The starting design was a three-helix minibinder of 67 residues, set against a bacterial DUF4142 domain-containing protein.

Target sequence: MSRSFPTRASLAAALLAAGLVTAQAQPAPTTTTPSATTPTTAANSGSSGTASGSNATSGAARGAAVPAADRRFVEKAAMGGMAEVELGRLAQQKAQNDQVKQFGQRMVDDHSRANSELMQIATGKGMQPPTTLDKKAQSDRAKLEKLSGADFDRQYMAHMLADHKKDIAEFQKEAKSGRDADIKAFAAKTLPTLQDHLKLAQTTHAAVRGGAKGNAKH

Starting binder sequence: SSREIQEAYLKLWELYGLFNRAMEGDPEARREFYRLRRELYRFFREHGRLPEAERFIRRLEEELARQ

This is the structural model for those sequences.
Amino acid sequence: MSRSFPTRASLAAALLAAGLVTAQAQPAPTTTTPSATTPTTAANSGSSGTASGSNATSGAARGAAVPAADRRFVEKAAMGGMAEVELGRLAQQKAQNDQVKQFGQRMVDDHSRANSELMQIATGKGMQPPTTLDKKAQSDRAKLEKLSGADFDRQYMAHMLADHKKDIAEFQKEAKSGRDADIKAFAAKTLPTLQDHLKLAQTTHAAVRGGAKGNAKH
Amino acid sequence: SSREIQEAYLKLWELYGLFNRAMEGDPEARREFYRLRRELYRFFREHGRLPEAERFIRRLEEELARQ
Repeated sequence: MSRSFPTRASLAAALLAAGLVTAQAQPAPTTTTPSATTPTTAANSGSSGTASGSNATSGAARGAAVPAADRRFVEKAAMGGMAEVELGRLAQQKAQNDQVKQFGQRMVDDHSRANSELMQIATGKGMQPPTTLDKKAQSDRAKLEKLSGADFDRQYMAHMLADHKKDIAEFQKEAKSGRDADIKAFAAKTLPTLQDHLKLAQTTHAAVRGGAKGNAKH
Repeated sequence: SSREIQEAYLKLWELYGLFNRAMEGDPEARREFYRLRRELYRFFREHGRLPEAERFIRRLEEELARQ
């Protein structure tokens, strides 16, 4: 008689909460009027002597020295990178279409590399980026995890398309307007990879939507 | 090498996640933290020191010990 061998359970089920939303194209705002009103109060202090620096040395103080917009970018990039790796692994496990599996592998490889670079920057600046998905990202993962077959393929690729369009916009903004040189350089360096991902996502999404088996009618 | 530095910072990312769960009282995450920390210190001995990463780990250890 053969003995049963218990399978190694390696992965705890993730728990997520928040709804999947259909992405709708929204019209962009059309104009910004620059209002350049300079206050004319020119109180110019005279030169001062030497200043003895005070000794405030905390890790939080170092992170706070990074401009707020750059800090928010790091937080969003870390969250997005984690989500892309987790969802990419899910696609490697669940996708039916081989192109979707390969896309998932690419997400794992490229976003793990980007996450590592971002962690190096954050560590050097005393920042503490998020290490767990927020509720929205958890819910998005949970909805995809319940799908299978062609339904998984279509919804995963649609999600990846929407996410990469959003990520590209965020990385373009940081690469153009970032004030921290290292974070700005990271955004600029990573942007071509995200653009390649978007092109691959568009092609792969079309392949899983364009199955040409629209309606089966009698 | 660049690949080895990337691997170290990926492990550091995981270690920091375990730290946060351990601070919330997860005893398995606390055990996993010390296991991965040992692995990271071995990695530094074998592939070269990363002082910023090592300083960050020590800060996590000190906070966890105070709990």

The binder sat lightly on the target, with Trp13 and Tyr16 of its first helix resting against the target's Met119. All structures and binding outcomes described here were computed by structure prediction, not measured.

## Round 1: N20S

Owing to N20S, the complex was predicted to weaken. The binder's Asn20, in the first helix, had no stable contact with the target, and the shorter serine left the binder without a reliable placement. No particular lost contact accounted for this, and the starting design remained the running best.

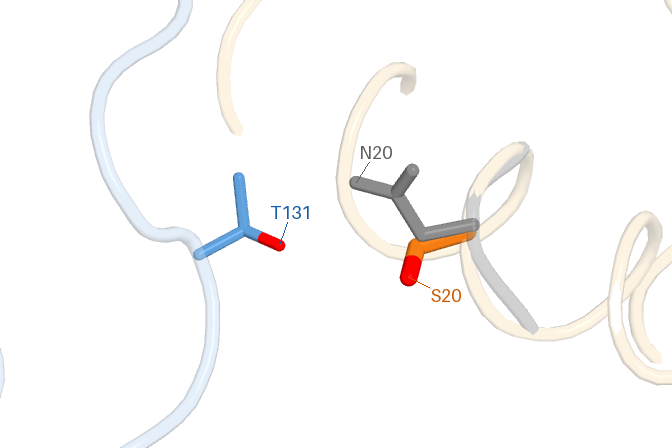
N20S is overlaid on the earlier pose near target Thr131, with the old side chain gray, the new one orange and the target blue. The close-ups each come from a single predicted structure, whose polar contacts are dashed; a bond that most other predictions lack is treated as absent in the text.

## Round 2: L10F/L12F/A53D

Following L10F/L12F/A53D, the complex showed greatly impaired predicted binding. None of these binder positions had held a lasting contact, and the variant found no convincing pose. Bulkier rings in the first helix or a new charge in the third may have disturbed the bundle, but their effects could not be separated.

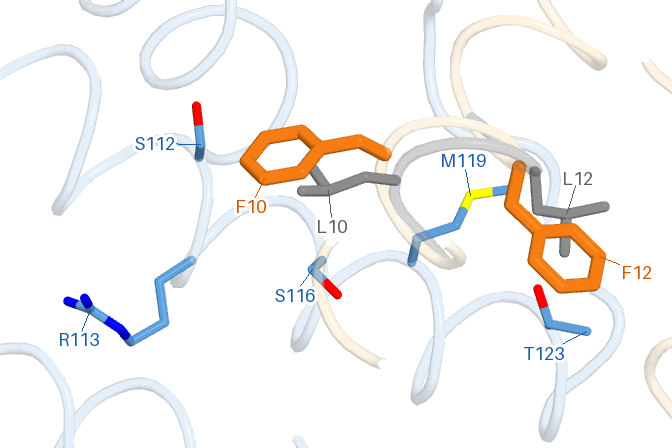
L10F and L12F are overlaid on the earlier pose beside target Ser112, Ser116, Met119 and Thr123.

## Round 3: L10I

Carrying L10I, the binder was expected to attach less firmly. Leu10 had not been a regular partner of the target, yet isoleucine made the pose uncertain. Isoleucine branches next to the backbone and suits a helix less well than leucine, which may have mattered.

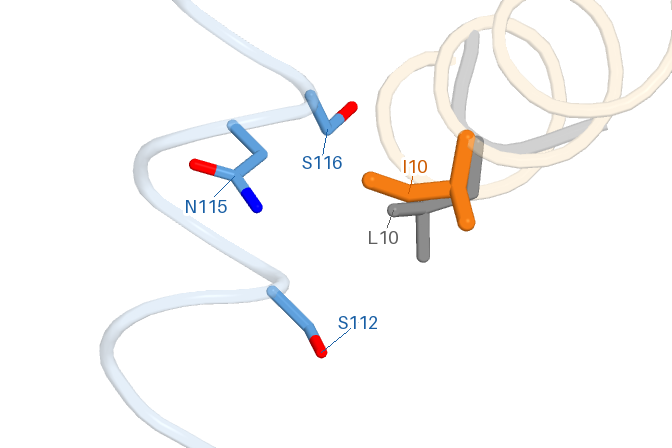
L10I is shown on the earlier pose with target Ser112, Asn115 and Ser116.

## Round 4: Y9I

Under Y9I, predicted binding was much worse. The binder's Tyr9, in the first helix, had only grazed the target's Thr123, and with isoleucine no dependable pose emerged. So light a contact hardly explained the loss, although isoleucine lacks both the reach and the flat face of tyrosine.

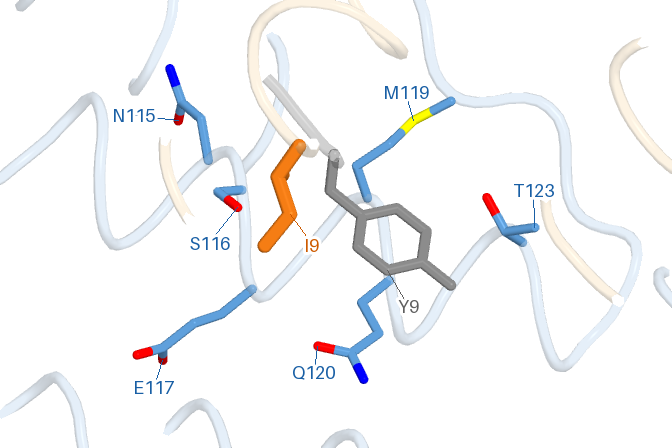
Y9I is overlaid on the earlier pose near target Ser116, Met119, Gln120 and Thr123.

## Round 5: Y9F

With Y9F, binding was expected to decrease relative to the running best. Phenylalanine kept the ring that had brushed the target's Thr123 and removed only the hydroxyl, but the binder could not be placed with confidence. An aromatic ring alone was apparently insufficient.

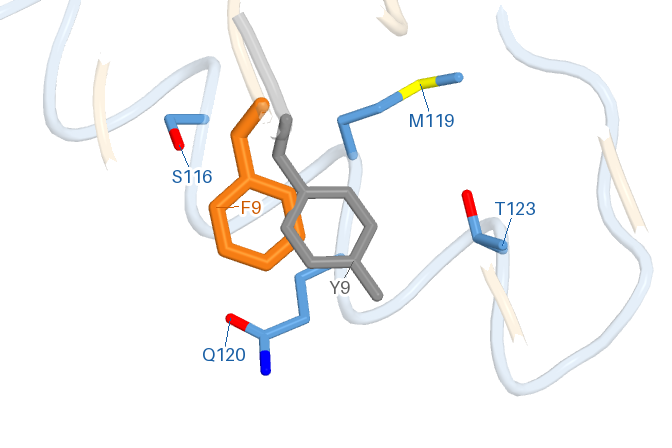
Y9F is shown on the earlier pose beside target Ser116, Met119, Gln120 and Thr123.

## Round 6: N20K

The binder was altered by N20K, and its predicted grip tightened greatly. Where Asn20 had found no regular partner, Lys20 lay against the target's Thr131 and hydrogen-bonded to it, and the binder took up a different pose. Lysine's long chain and terminal amine probably reached a target loop that asparagine and serine could not. This variant became the running best.

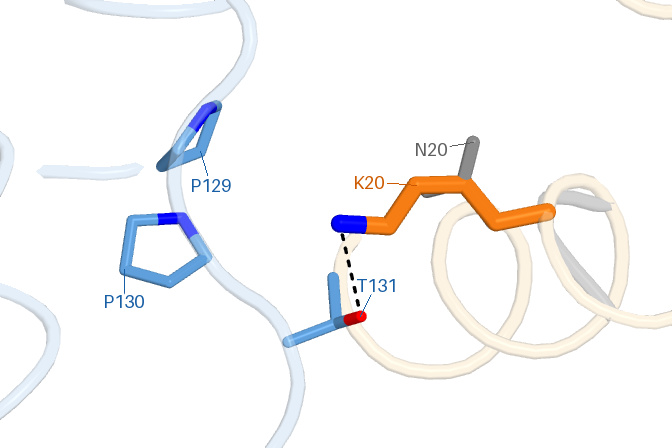
N20K is shown with target Pro129, Pro130 and Thr131, the old binder overlaid on the new pose.

## Round 7: Y9F

Owing to Y9F, now made alongside Lys20, the modelled complex weakened sharply. In the running best, the binder's Tyr9 nestled against Ser116, Met119, Gln120 and Thr123 of a target helix, whereas Phe9 gave no reliable pose. That surface is largely polar, so the hydroxyl may have suited it, although no hydrogen bond was identified.

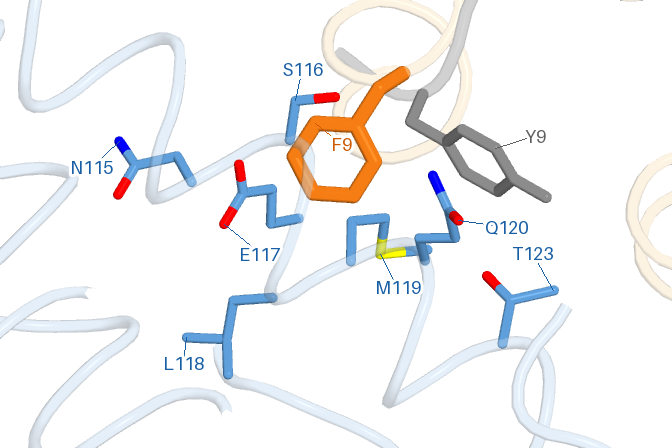
Y9F is overlaid on the earlier pose among target Asn115, Ser116, Met119, Gln120 and Thr123.

## Round 8: S1M/P27R/R45E

Following S1M/P27R/R45E, the complex showed improved predicted binding, and the pose changed again. The binder's terminal Ser1 had just brushed the target's Gly19, whereas Met1 lay across the target's Ser116, Glu117 and Gln120. Positions 27 and 45, in the binder's second helix, had no stable contact before or after. Methionine's longer reach was a plausible contributor, but it was not tested alone. All three changes were carried forward.

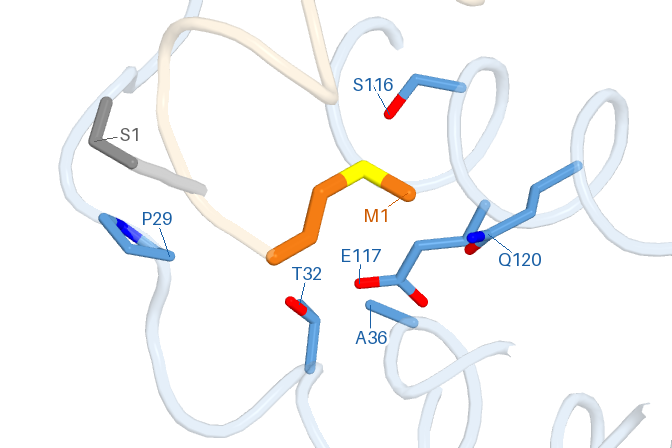
S1M is shown near target Ser116, Glu117 and Gln120, with the old binder overlaid on the new pose.

## Round 9: R21K

Carrying R21K, the binder was predicted to attach about as firmly as before. Arg21, in the first helix, had no lasting contact, and Lys21 only skimmed the target's Leu11 in a different pose. Both side chains are long and positively charged, which may explain the tolerance. The running best kept arginine.

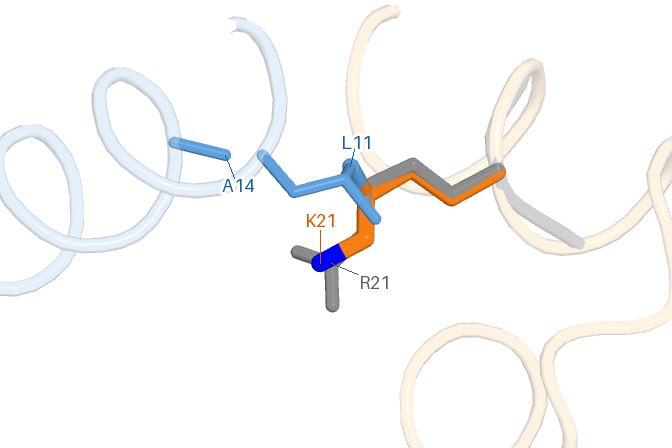
R21K appears beside target Leu11 and Ala14, with the old binder overlaid on the new pose.

## Round 10: S2E/L10W/E28K

Under S2E/L10W/E28K, predicted binding was far worse, with no convincing pose. The binder's Leu10 had been resting on the target's Asn115 and Ser116, while Ser2 and Glu28 had no regular partners. Tryptophan may have been too large for leucine's place, though the two charge changes could also have contributed.

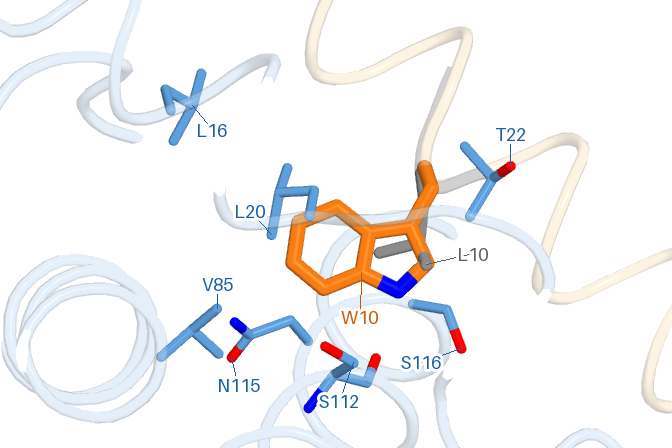
L10W is overlaid on the earlier pose near target Ser112, Asn115 and Ser116.

## Round 11: F44K

With F44K, binding was expected to fall far below that of the running best. Neither residue at this position in the second helix made a stable target contact. The pose shifted, and the binder's Glu52 came against the target's Gly124 without offsetting the loss. Phe44 may have supported the binder's own hydrophobic packing, a role that lysine fills poorly.

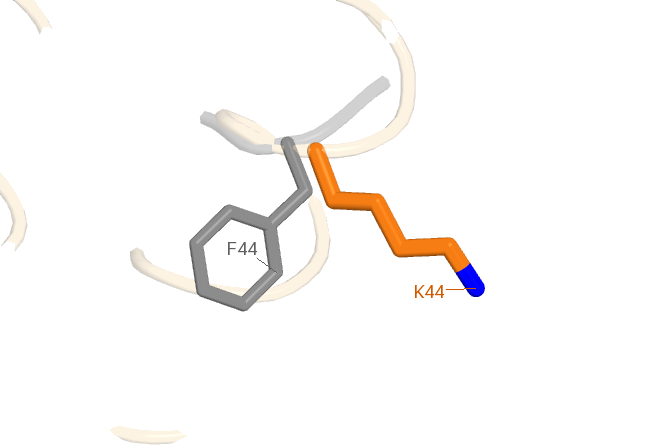
F44K is shown with the old binder overlaid on the new pose and no target residue close enough to draw.

## Round 12: Y9W/L10Q/R59Q

The binder was altered by Y9W/L10Q/R59Q, and its predicted grip loosened greatly. Tyr9 and Leu10 had together covered the target helix from Asn115 to Thr123, while Arg59, in the third helix, had no lasting contact. The variant could not be reliably placed. A larger ring beside a newly polar side chain may have spoiled the fit, but no single change could be blamed.

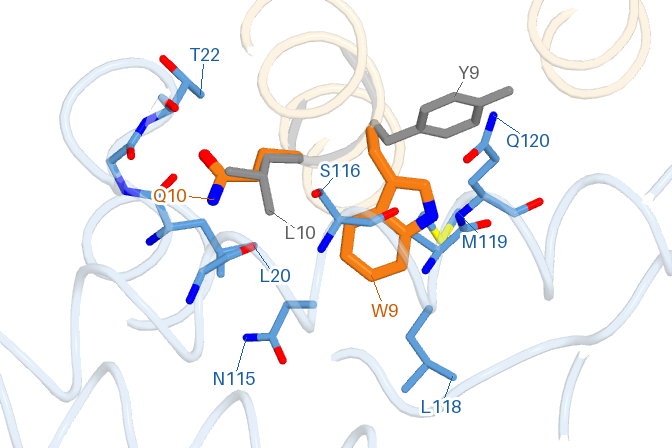
Y9W and L10Q are overlaid on the earlier pose near target Asn115, Ser116, Met119 and Gln120.

## Round 13: R21W

Owing to R21W, the complex was predicted to weaken severely. Arg21 had no stable target contact, so the contacts did not explain why the pose became uncertain. Since lysine had been tolerated, the position may have preferred a flexible, charged side chain to a bulky ring.

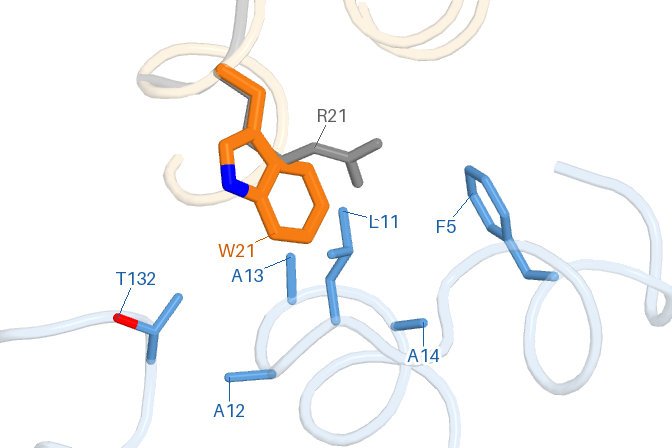
R21W is shown on the earlier pose near target Leu11, Ala14 and Thr132.

## Round 14: E7D

Following E7D, the complex showed essentially unchanged predicted binding. Glu7, in the binder's first helix, had no regular partner, and Asp7 merely grazed the target's Leu11 as the pose shifted. Shortening a peripheral side chain while keeping its charge seemed to matter little, and the change was not retained.

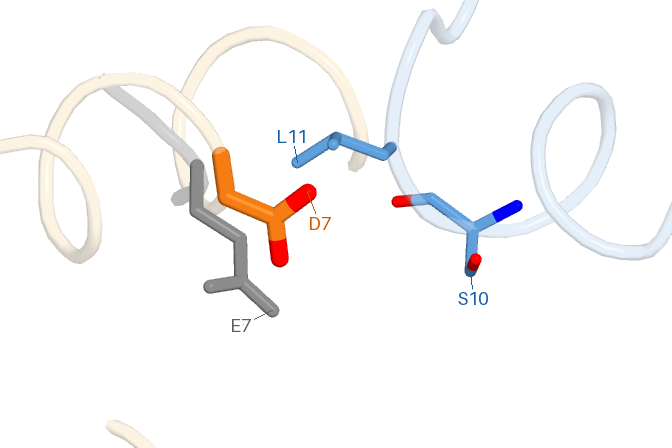
E7D appears beside target Ser10 and Leu11, with the old binder overlaid on the new pose.

## Round 15: Y16I

Carrying Y16I, the binder was expected to attach much less firmly. Its Tyr16 had leaned on Gln128 and Thr131 in the target loop, and isoleucine yielded no dependable pose. The particular shape of isoleucine may have fitted this spot poorly, though the contacts did not establish why.

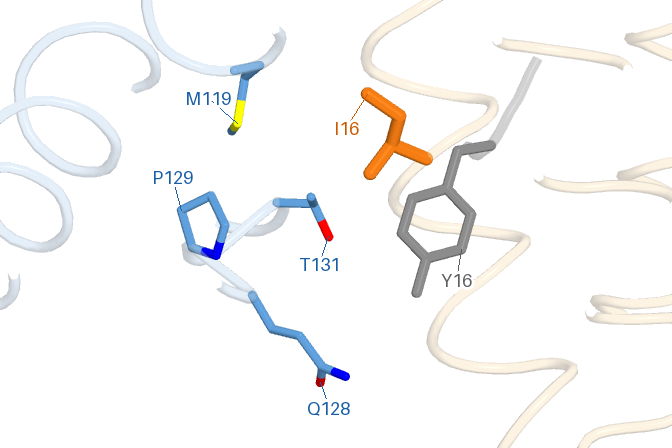
Y16I is shown with target Met119, Gln128, Pro129 and Thr131.

## Round 16: M1Q/R3E/Y16F

Under M1Q/R3E/Y16F, predicted binding was largely unaffected. The binder's Gln1 still lay on the target's Ser116 and Glu117 and now hydrogen-bonded to Ser116 and Gln120. Glu3 brushed the target's Ala25 and Pro27, where Arg3 had had no stable partner. Phe16 kept tyrosine's contacts with the target's Gln128 and Thr131 and added Pro129.

As the pose shifted, the binder's Gln6 gained a backbone hydrogen bond with the target's Ser116, and Lys20 traded its bond to Thr131 for one to the backbone of Pro129. The extra hydrogen bonds brought no net predicted gain, perhaps because they competed with water, and the running best stood.

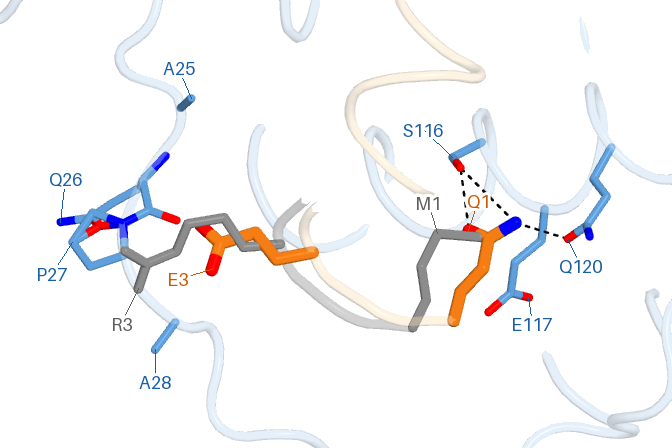
M1Q and R3E are shown with target Ala25, Pro27, Ser116, Glu117 and Gln120.

## Round 17: Q6M/W13I/G17T

With Q6M/W13I/G17T, binding was expected to drop steeply relative to the running best, and no reliable pose remained. The binder's Trp13 had pressed against the target's Ala78, Met82, Asn115, Met119 and Thr131 and hydrogen-bonded to the backbone of Pro130. Gln6 had rested on the target's Arg113 and Ser116, and Gly17 had skimmed Thr131. Isoleucine offers neither tryptophan's broad ring nor its hydrogen-bond donor, making it a likely but unproven cause.

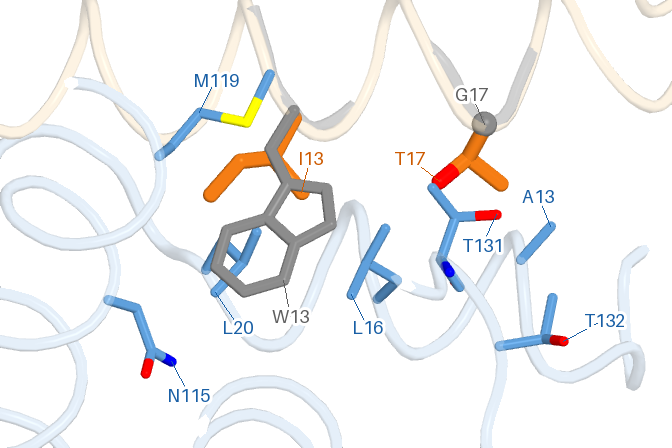
W13I and G17T are overlaid on the earlier pose near target Asn115, Met119 and Thr131.

## Round 18: Y16V

The binder was altered by Y16V, and its predicted grip tightened. Val16 kept tyrosine's contacts with the target's Gln128 and Thr131 while the pose shifted. The binder's Trp13 gained the target's Pro129, Phe56 reached Gly126, and Lys20 moved its hydrogen bond from Thr131 to the backbone of Pro129. A compact side chain may have let the binder settle against the loop. Size alone was no explanation, however, since isoleucine, only one carbon larger, had fared much worse than tyrosine. This variant became the running best.

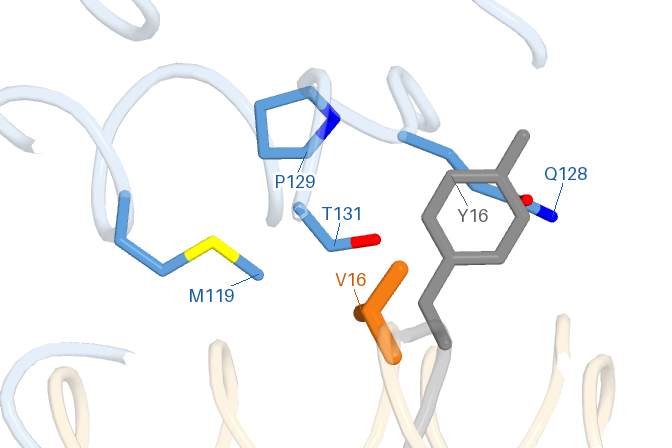
Y16V is shown with target Met119, Gln128, Pro129 and Thr131.

## The final design and the target's preferences

The best design overall carried S1M/Y16V/N20K/P27R/R45E. It had a confidently modelled interface and was predicted to bind far better than the starting design.

Final binder sequence: MSREIQEAYLKLWELVGLFKRAMEGDREARREFYRLRRELYRFFEEHGRLPEAERFIRRLEEELARQ

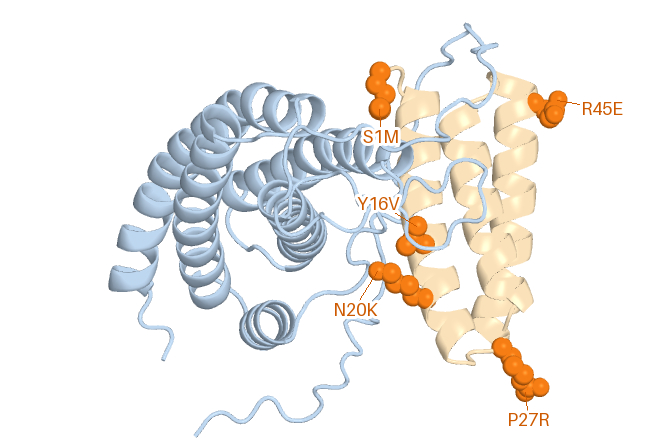
The final complex is shown with the target pale blue, the binder pale orange and side chains that differ from the start as orange spheres.

The predictions favored a binder whose first helix spanned the target helix from Arg113 to Thr123 and the following loop through Thr131. At the center, the binder's Trp13 supplied a broad ring against the target's Met82 and Met119 and a hydrogen bond to the Pro130 backbone. Along the target helix, they favored tyrosine with its hydroxyl at binder position 9, leucine at 10 and a long side chain such as methionine or glutamine at 1, with Gln6, Leu12 and Phe56 adding coverage. Along the loop, they favored a far-reaching lysine donor at 20 and compact valine at 16, with Phe19 resting on the target's Gln128.

The single changes to avoid, by these predictions, were isoleucine at binder position 9, 10 or 16, phenylalanine at 9, serine at 20, tryptophan at 21 and lysine at 44. The last two showed that the modelled complex also depended on residues with no stable target contact.